Designing a minibinder against a NifX family protein

The surface this binder covers is a stretch of beta sheet with an exposed strand, bordered by a glycine-rich loop, a loop carrying a phenylalanine, and an arginine from a nearby helix. It belongs to a putative Fe-Mo cluster-binding NifX family protein from Parvibacter caecicola, possibly one domain of the full protein. Every structure and binding outcome here is computed, not measured.

Target sequence: MKIAVACEGGGVVSSKPGHCSSFVCYTVDKGIVTDCRNLPVFDNTPQKAAGILKALGLDALIAAGIDDELSQDLSDGQIEVVLRDGGAVREELEDYLNCLMSGEEEDYLD

Starting binder, 66 residues: NEKLKKAISDFLDFVKNNPLISEKRAEENGIEYLRSFQEKYGPPEKEIEEAIEELLEKIKEIFAAQ

Backbone model:
């Protein structure tokens, strides 16, 4: 599967995928990252972002926020939008992968 | 050029945070990253070539420390 993370430079997840500086692209096989690439988008716009992300053949985009129009455009292209609270790119990727592999909700007893 | 220095730092942070990437792939990706920066912000060719040399040298240092 292929996952991109909207990135605000130094490894922080972006809240604005249409205006971020790069997309960090990961190839994941059975929960294991097998490849990564930092794709620069210094001339990024909301329209360009949608086109770029669709052309990458992504299964999901991780971001800390997204406008409704871009979110709908990606969903129409079969790209899941995964909203996280913002933080380190690698940490948010790993958290997402852990959720997929478990498939379980965490139950709090007491 | 402060934007160029930031771009170099940002890419090096990516390499440090993704240890599965090979040195060769990091170098190729780094060149792509700085050439894309040049397309947007237009630093002179001499300046971008010097930045690429610095980036590649620092990538080699990261992998030599492993």

The binder has three helices. Helix 1 and the following loop reach target G9, G10, V24, Y26, C36 and R90, while helix 2 runs along the target from D35 to D43. Mutations always refer to the binder. Each design is built on and compared with the incumbent, the best design so far, which is initially the starting binder.

1. I21->V with E50->K is predicted to diminish binding. In the loop, I21 rests against target C36, and valine, one carbon shorter, only grazes it. Position 50 in helix 3 makes no lasting contact either way. Looser loop packing is the likelier cause, and a new salt bridge from binder K40 to target D43 does not make up the difference.

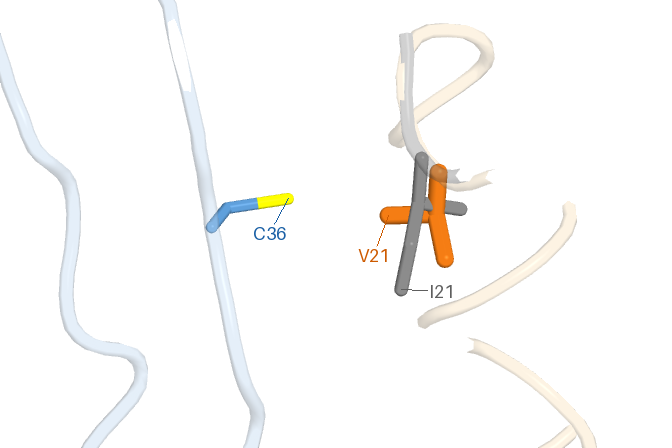
I21->V beside target C36, with the old side chain in gray, the new one in orange and the target in blue. Here and below, any dashes link polar atoms that lie close in one sampled model; only those that persist from model to model count as bonds in the text.

2. F14->D with Y33->I is expected to give a weaker binder. The F14 ring in helix 1 lies across target V24, C36, R37 and N38, whereas aspartate offers only a hydrogen bond to N38. In helix 2, Y33 spans target N38, P40 and F42, but isoleucine reaches just P40. Binder N18 and L20 also lose some packing. Removing these broad rings probably leaves too little surface buried.

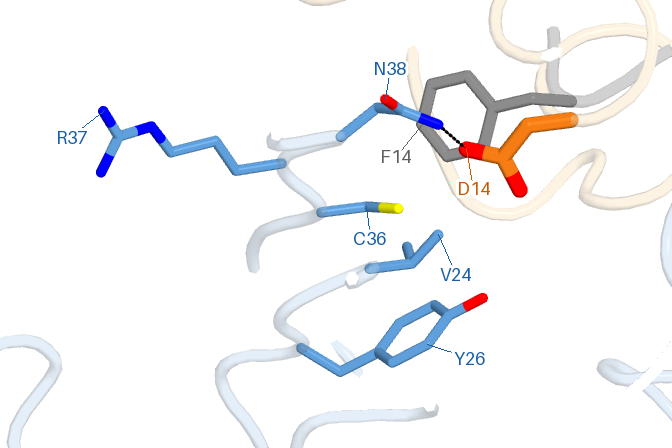
F14->D with target V24, Y26, C36, R37 and N38.

3. For F11->L, N29->E and E32->I, the predicted effect is strongly negative. The model no longer places the binder reliably, so only the old contacts can guide us. F11 touches target N38, N29 hydrogen-bonds to that residue's backbone, and E32 forms a salt bridge with target R37. All three mutations disturb the hold on the same strand, and their effects cannot be separated.

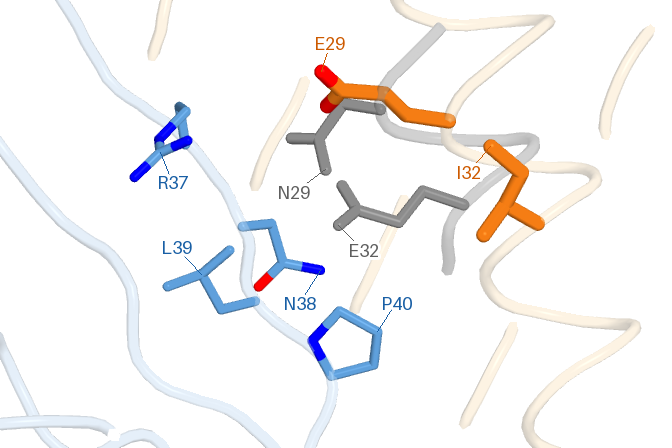
N29->E and E32->I with target R37, N38, L39 and P40.

4. L20->M, R25->Y and E32->R are predicted to diminish binding sharply. No dependable binding mode emerges. L20 had covered target V33, D35 and C36, while R25 and E32 paired with target D35 and R37, respectively. Tyrosine cannot form the first salt bridge, and arginine puts a like charge at the second, which plausibly matters more than exchanging one hydrophobic loop residue for another.

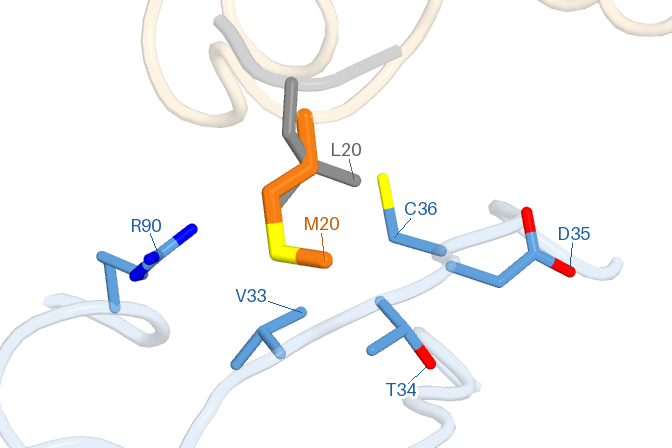
L20->M, overlaid on the earlier pose, with target V33, T34, D35, C36 and R90.

5. L20->D, R25->K and S36->A are predicted to boost binding. D20 gives up leucine's contacts with target D35 and C36, keeps V33, and gains a salt bridge to target R90. K25 preserves the pairing with target D35. A36 sits against target P40 and F42 as serine did, but is less polar and favors a helix. The new charge pair is a plausible contributor, though no mutation is tested alone. All three carry forward in the new incumbent.

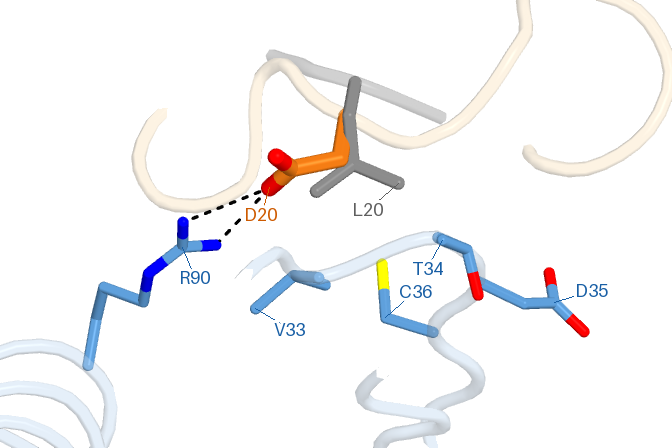
L20->D with target V33, T34, D35, C36 and R90.

6. With D10->S and N29->Q, the design is expected to be a much weaker binder. Its position on the target becomes uncertain. In the incumbent, D10 hydrogen-bonds to the backbone of target G10, and N29 to that of target N38. Serine is shorter than aspartate and glutamine longer than asparagine. Since backbone partners can hardly move to meet a side chain, either change in reach could be costly.

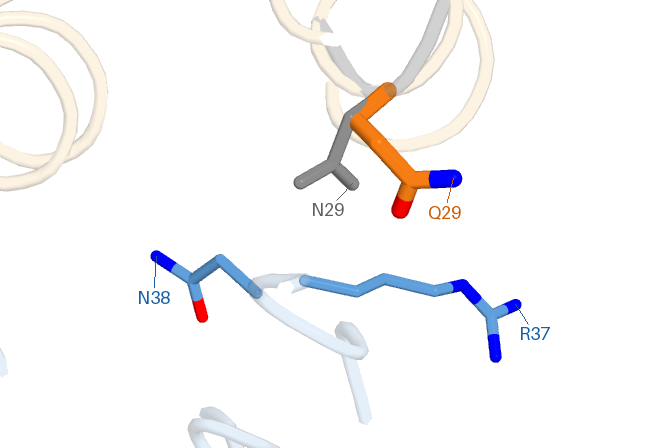
N29->Q, overlaid on the earlier pose, with target R37 and N38.

7. The predicted effect of D10->L, N29->T and K40->Y is also strongly negative. Again there is no trustworthy complex to inspect. Leucine cannot supply the hydrogen bond to target G10, threonine lacks the amide used at target N38, and tyrosine puts a ring where lysine lay against target F42 and D43. The overlap with design 6 casts suspicion on positions 10 and 29.

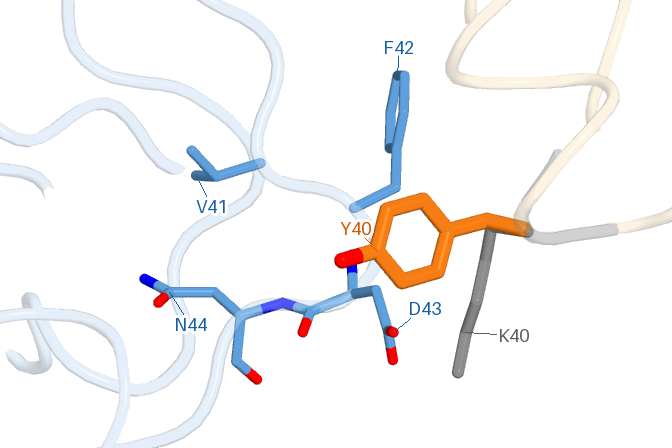
K40->Y, overlaid on the earlier pose, with target V41, F42, D43 and N44.

8. F11->N, F37->L and K40->L are predicted to diminish binding. N11 replaces ring contact with a hydrogen bond to target N38. L37 scarcely reaches target F42, and L40 keeps F42 but loses D43. Binder D10 also lets go of the glycine loop. New contacts from binder K6 to target S21 and from binder Y33 to target L39 apparently do not compensate.

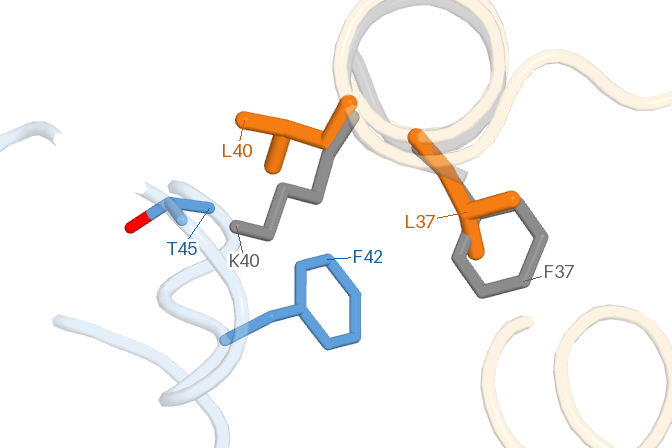
K40->L and F37->L with target F42 and T45, the old binder overlaid on the new pose.

9. E32->A with F37->S is expected to make a far weaker binder. The prediction fails to settle on a convincing complex. Alanine removes the charge that pairs with target R37, and serine removes a ring that meets target F42. Helix 2 thus gives up both an ionic and a hydrophobic hold, and either loss could be responsible.

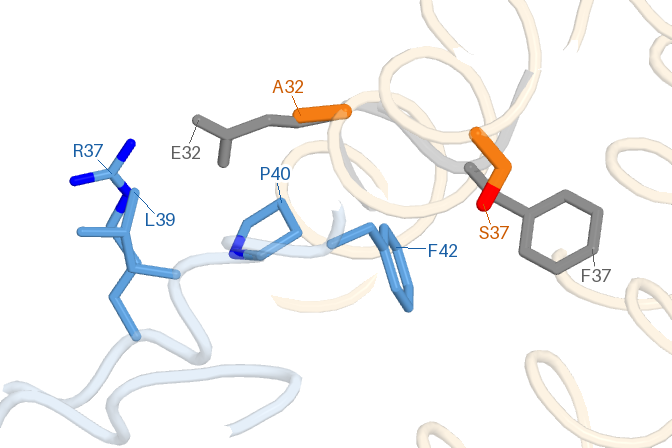
E32->A and F37->S, overlaid on the earlier pose, with target R37, L39, P40 and F42.

10. For K6->R with D20->F, the predicted effect is negative. K6 only brushes target G9 and G10, and arginine makes no lasting contact. F20 still touches target V33 but cannot form the salt bridge to R90, and binder N18 loses its hydrogen bond to that arginine too. The weakened hold on target R90 may explain this design's decline.

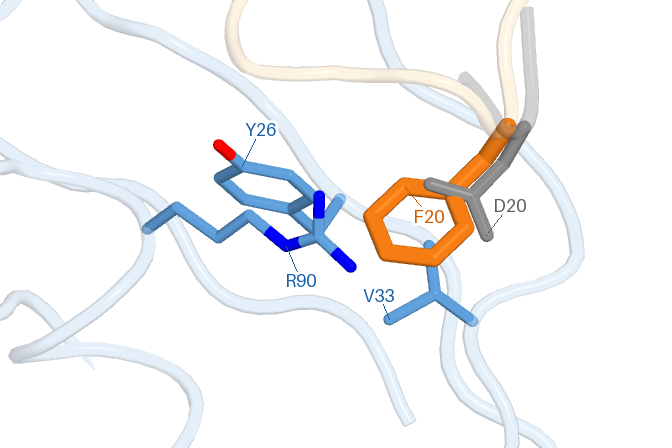
D20->F with target Y26, V33 and R90.

11. F14->Y, N17->D and E32->A are predicted to diminish binding greatly. The binder cannot be positioned with confidence. Tyrosine adds a hydroxyl to the ring lying over target V24 and C36, where it may fit poorly. N17, in helix 1, only skims target R90. E32->A again removes the salt bridge to target R37, so the hydroxyl cannot be singled out.

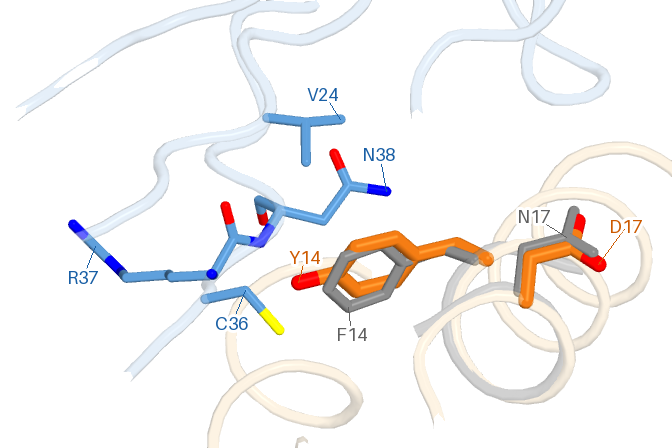
F14->Y and N17->D, overlaid on the earlier pose, with target V24, C36, R37 and N38.

12. D10->M, F14->L and Y33->F are expected to yield a much weaker binder. No reliable arrangement is found. Methionine forfeits the hydrogen bond to target G10, leucine replaces the flat ring over target V24 and C36, and phenylalanine drops the hydroxyl from the side chain spanning target N38, P40 and F42. Hydrophobicity alone seems insufficient for this surface.

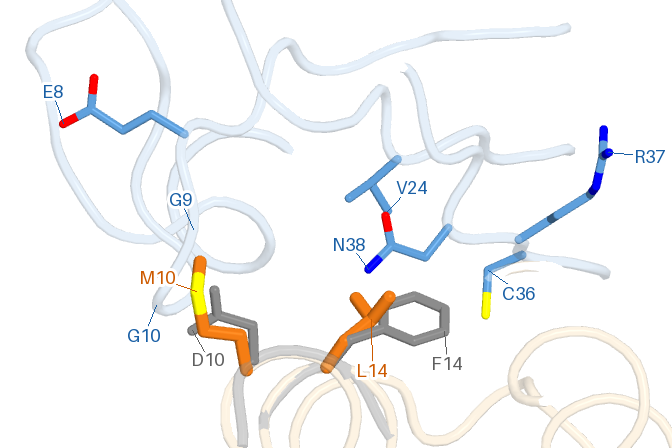
F14->L and D10->M, overlaid on the earlier pose, with target E8, G9, G10, V24, C36, R37 and N38.

13. The predicted effect of F14->H, N17->D and I21->V is strongly negative. The binding mode is again unresolved. Histidine is smaller and more polar than phenylalanine, and valine already gave poorer contact with target C36 in design 1. Both F14 and I21 lean on that cysteine, so shrinking them together may undermine one shared patch.

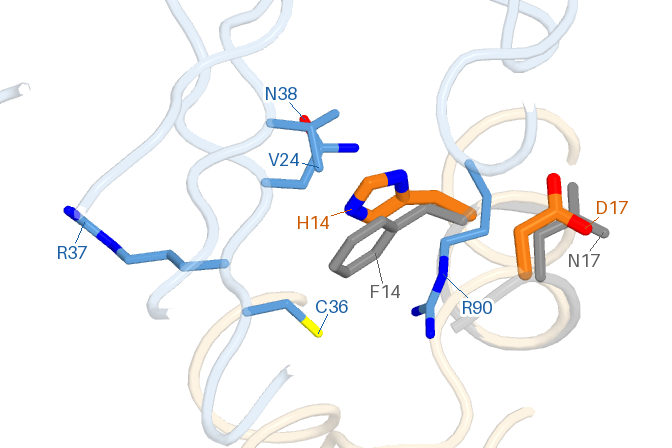
F14->H and N17->D, overlaid on the earlier pose, with target V24, C36, R37, N38 and R90.

14. E2->S, N17->D and D20->F are predicted to leave binding about the same, and the incumbent stays. Position 2 has no lasting target contact, and D17, like asparagine, only skims target R90. F20 loses the salt bridge but now spreads over target V33, T34, D35 and C36, more broadly than in design 10, which may offset the loss. N17->D is tolerated here, suggesting that the other mutations drive designs 11 and 13.

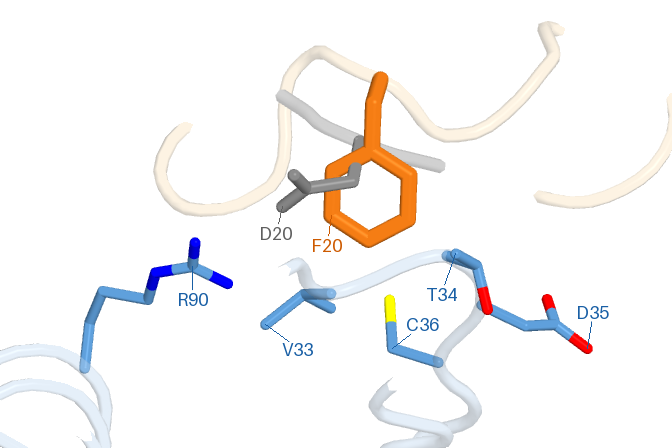
D20->F with target V33, T34, D35, C36 and R90.

15. N17->Q with K40->E is expected to give a stronger binder. Longer than asparagine, Q17 lies against target G11 and hydrogen-bonds to the backbones of target G11, V89 and R90. E40 keeps lysine's contacts with target F42 and D43, though it brings a like charge near D43, and binder D20 slips off target V33. The glutamine's hydrogen bonds are the likelier source of the gain, but it is not tested alone. Both mutations pass into the new incumbent.

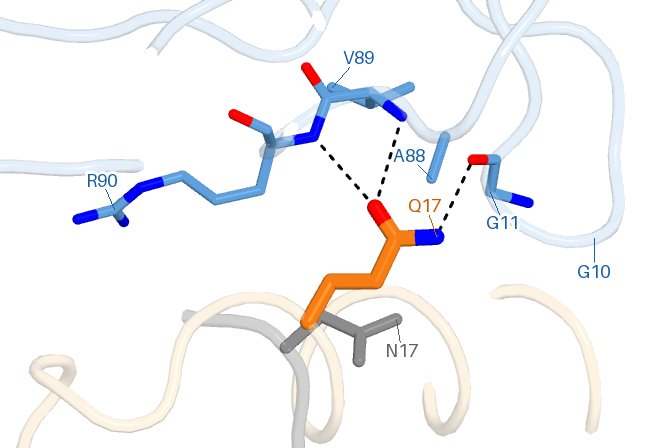
N17->Q with target G10, G11, A88, V89 and R90.

16. E28->N, P44->S and E54->Y are predicted to diminish binding substantially. These positions, in helix 2, the following loop and helix 3, make no lasting target contact before or after. The contacts do not explain the result, although an effect on the binder's own fold is possible.

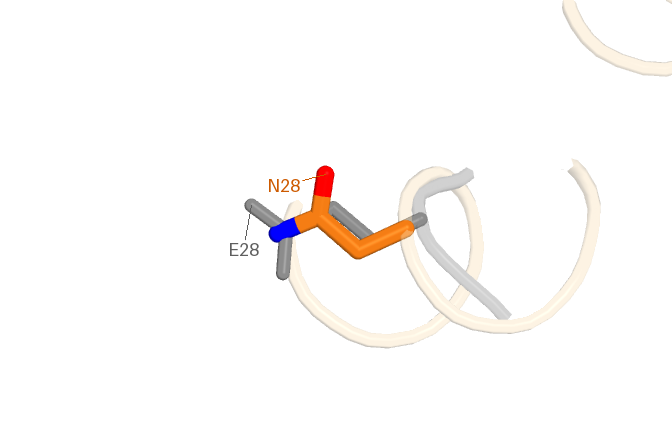
E28->N, with no target residue close enough to be drawn.

17. F11->Y, Y33->K and F37->Y are expected to produce a far weaker binder. The binder shifts, and none of the new side chains holds a steady contact, whereas the old ones covered target N38, P40 and F42. Binder D10 also leaves the glycine loop, and E40 leaves target F42. Making this aromatic cluster more polar probably spoils its fit.

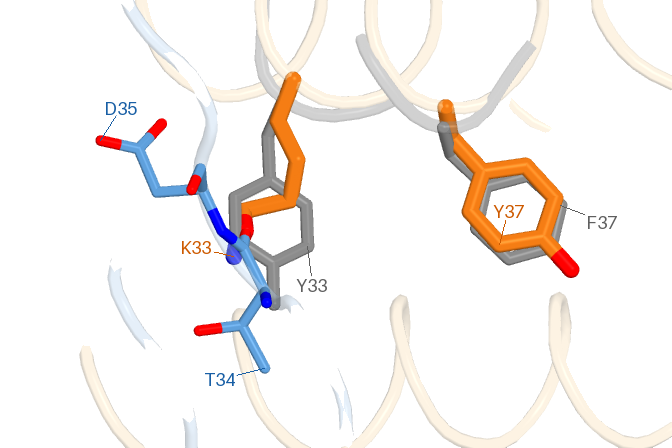
Y33->K and F37->Y with target T34 and D35, the old binder overlaid on the new pose.

18. For F14->T, Y33->I and E40->H, the predicted effect is strongly negative. T14 keeps target V24 and hydrogen-bonds to N38 but loses C36 and R37. I33 no longer reaches target F42, and binder D10 releases the glycine loop. H40 and binder Y41 both gain hydrogen bonds to target D43, yet, as in design 2, added polar contacts appear a poor trade for the rings.

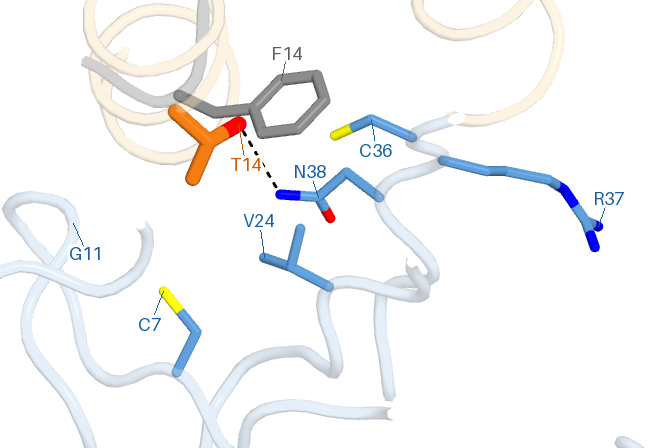
F14->T with target C7, G11, V24, C36, R37 and N38.

The best design overall is design 15, which carries N17->Q, L20->D, R25->K, S36->A and K40->E. Its interface is modelled with confidence, and it is expected to be a much stronger binder than the start.

Final sequence: NEKLKKAISDFLDFVKQNPDISEKKAEENGIEYLRAFQEEYGPPEKEIEEAIEELLEKIKEIFAAQ

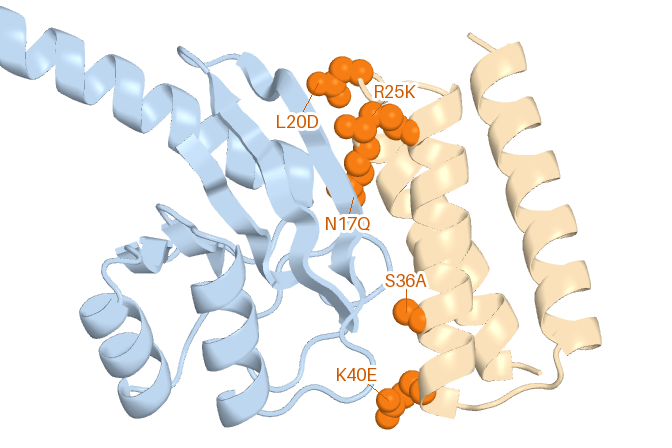
The final complex, with the target in pale blue, the binder in pale orange and the side chains that differ from the start as orange spheres.

The predictions favor an aromatic center: binder F14 over target V24 and C36, supported by I21, with F11, Y33 and F37 covering target N38, P40 and F42. A small alanine suits binder position 36. Around this center they favor polar side chains that reach the target backbone, with D10 at target G10, N29 at target N38, and Q17 at target G11, V89 and R90.

They also favor complementary charges: binder K25 opposite target D35, E32 opposite R37, and D20 opposite R90, although phenylalanine at 20 is tolerated in one combination. Position 40 appears less dependent on charge. What to avoid is shrinking the central rings or making them more polar, replacing D10, N29 or E32, and assuming that positions outside the interface are free to change. Because every design combines mutations, these preferences are inferred from groups of changes.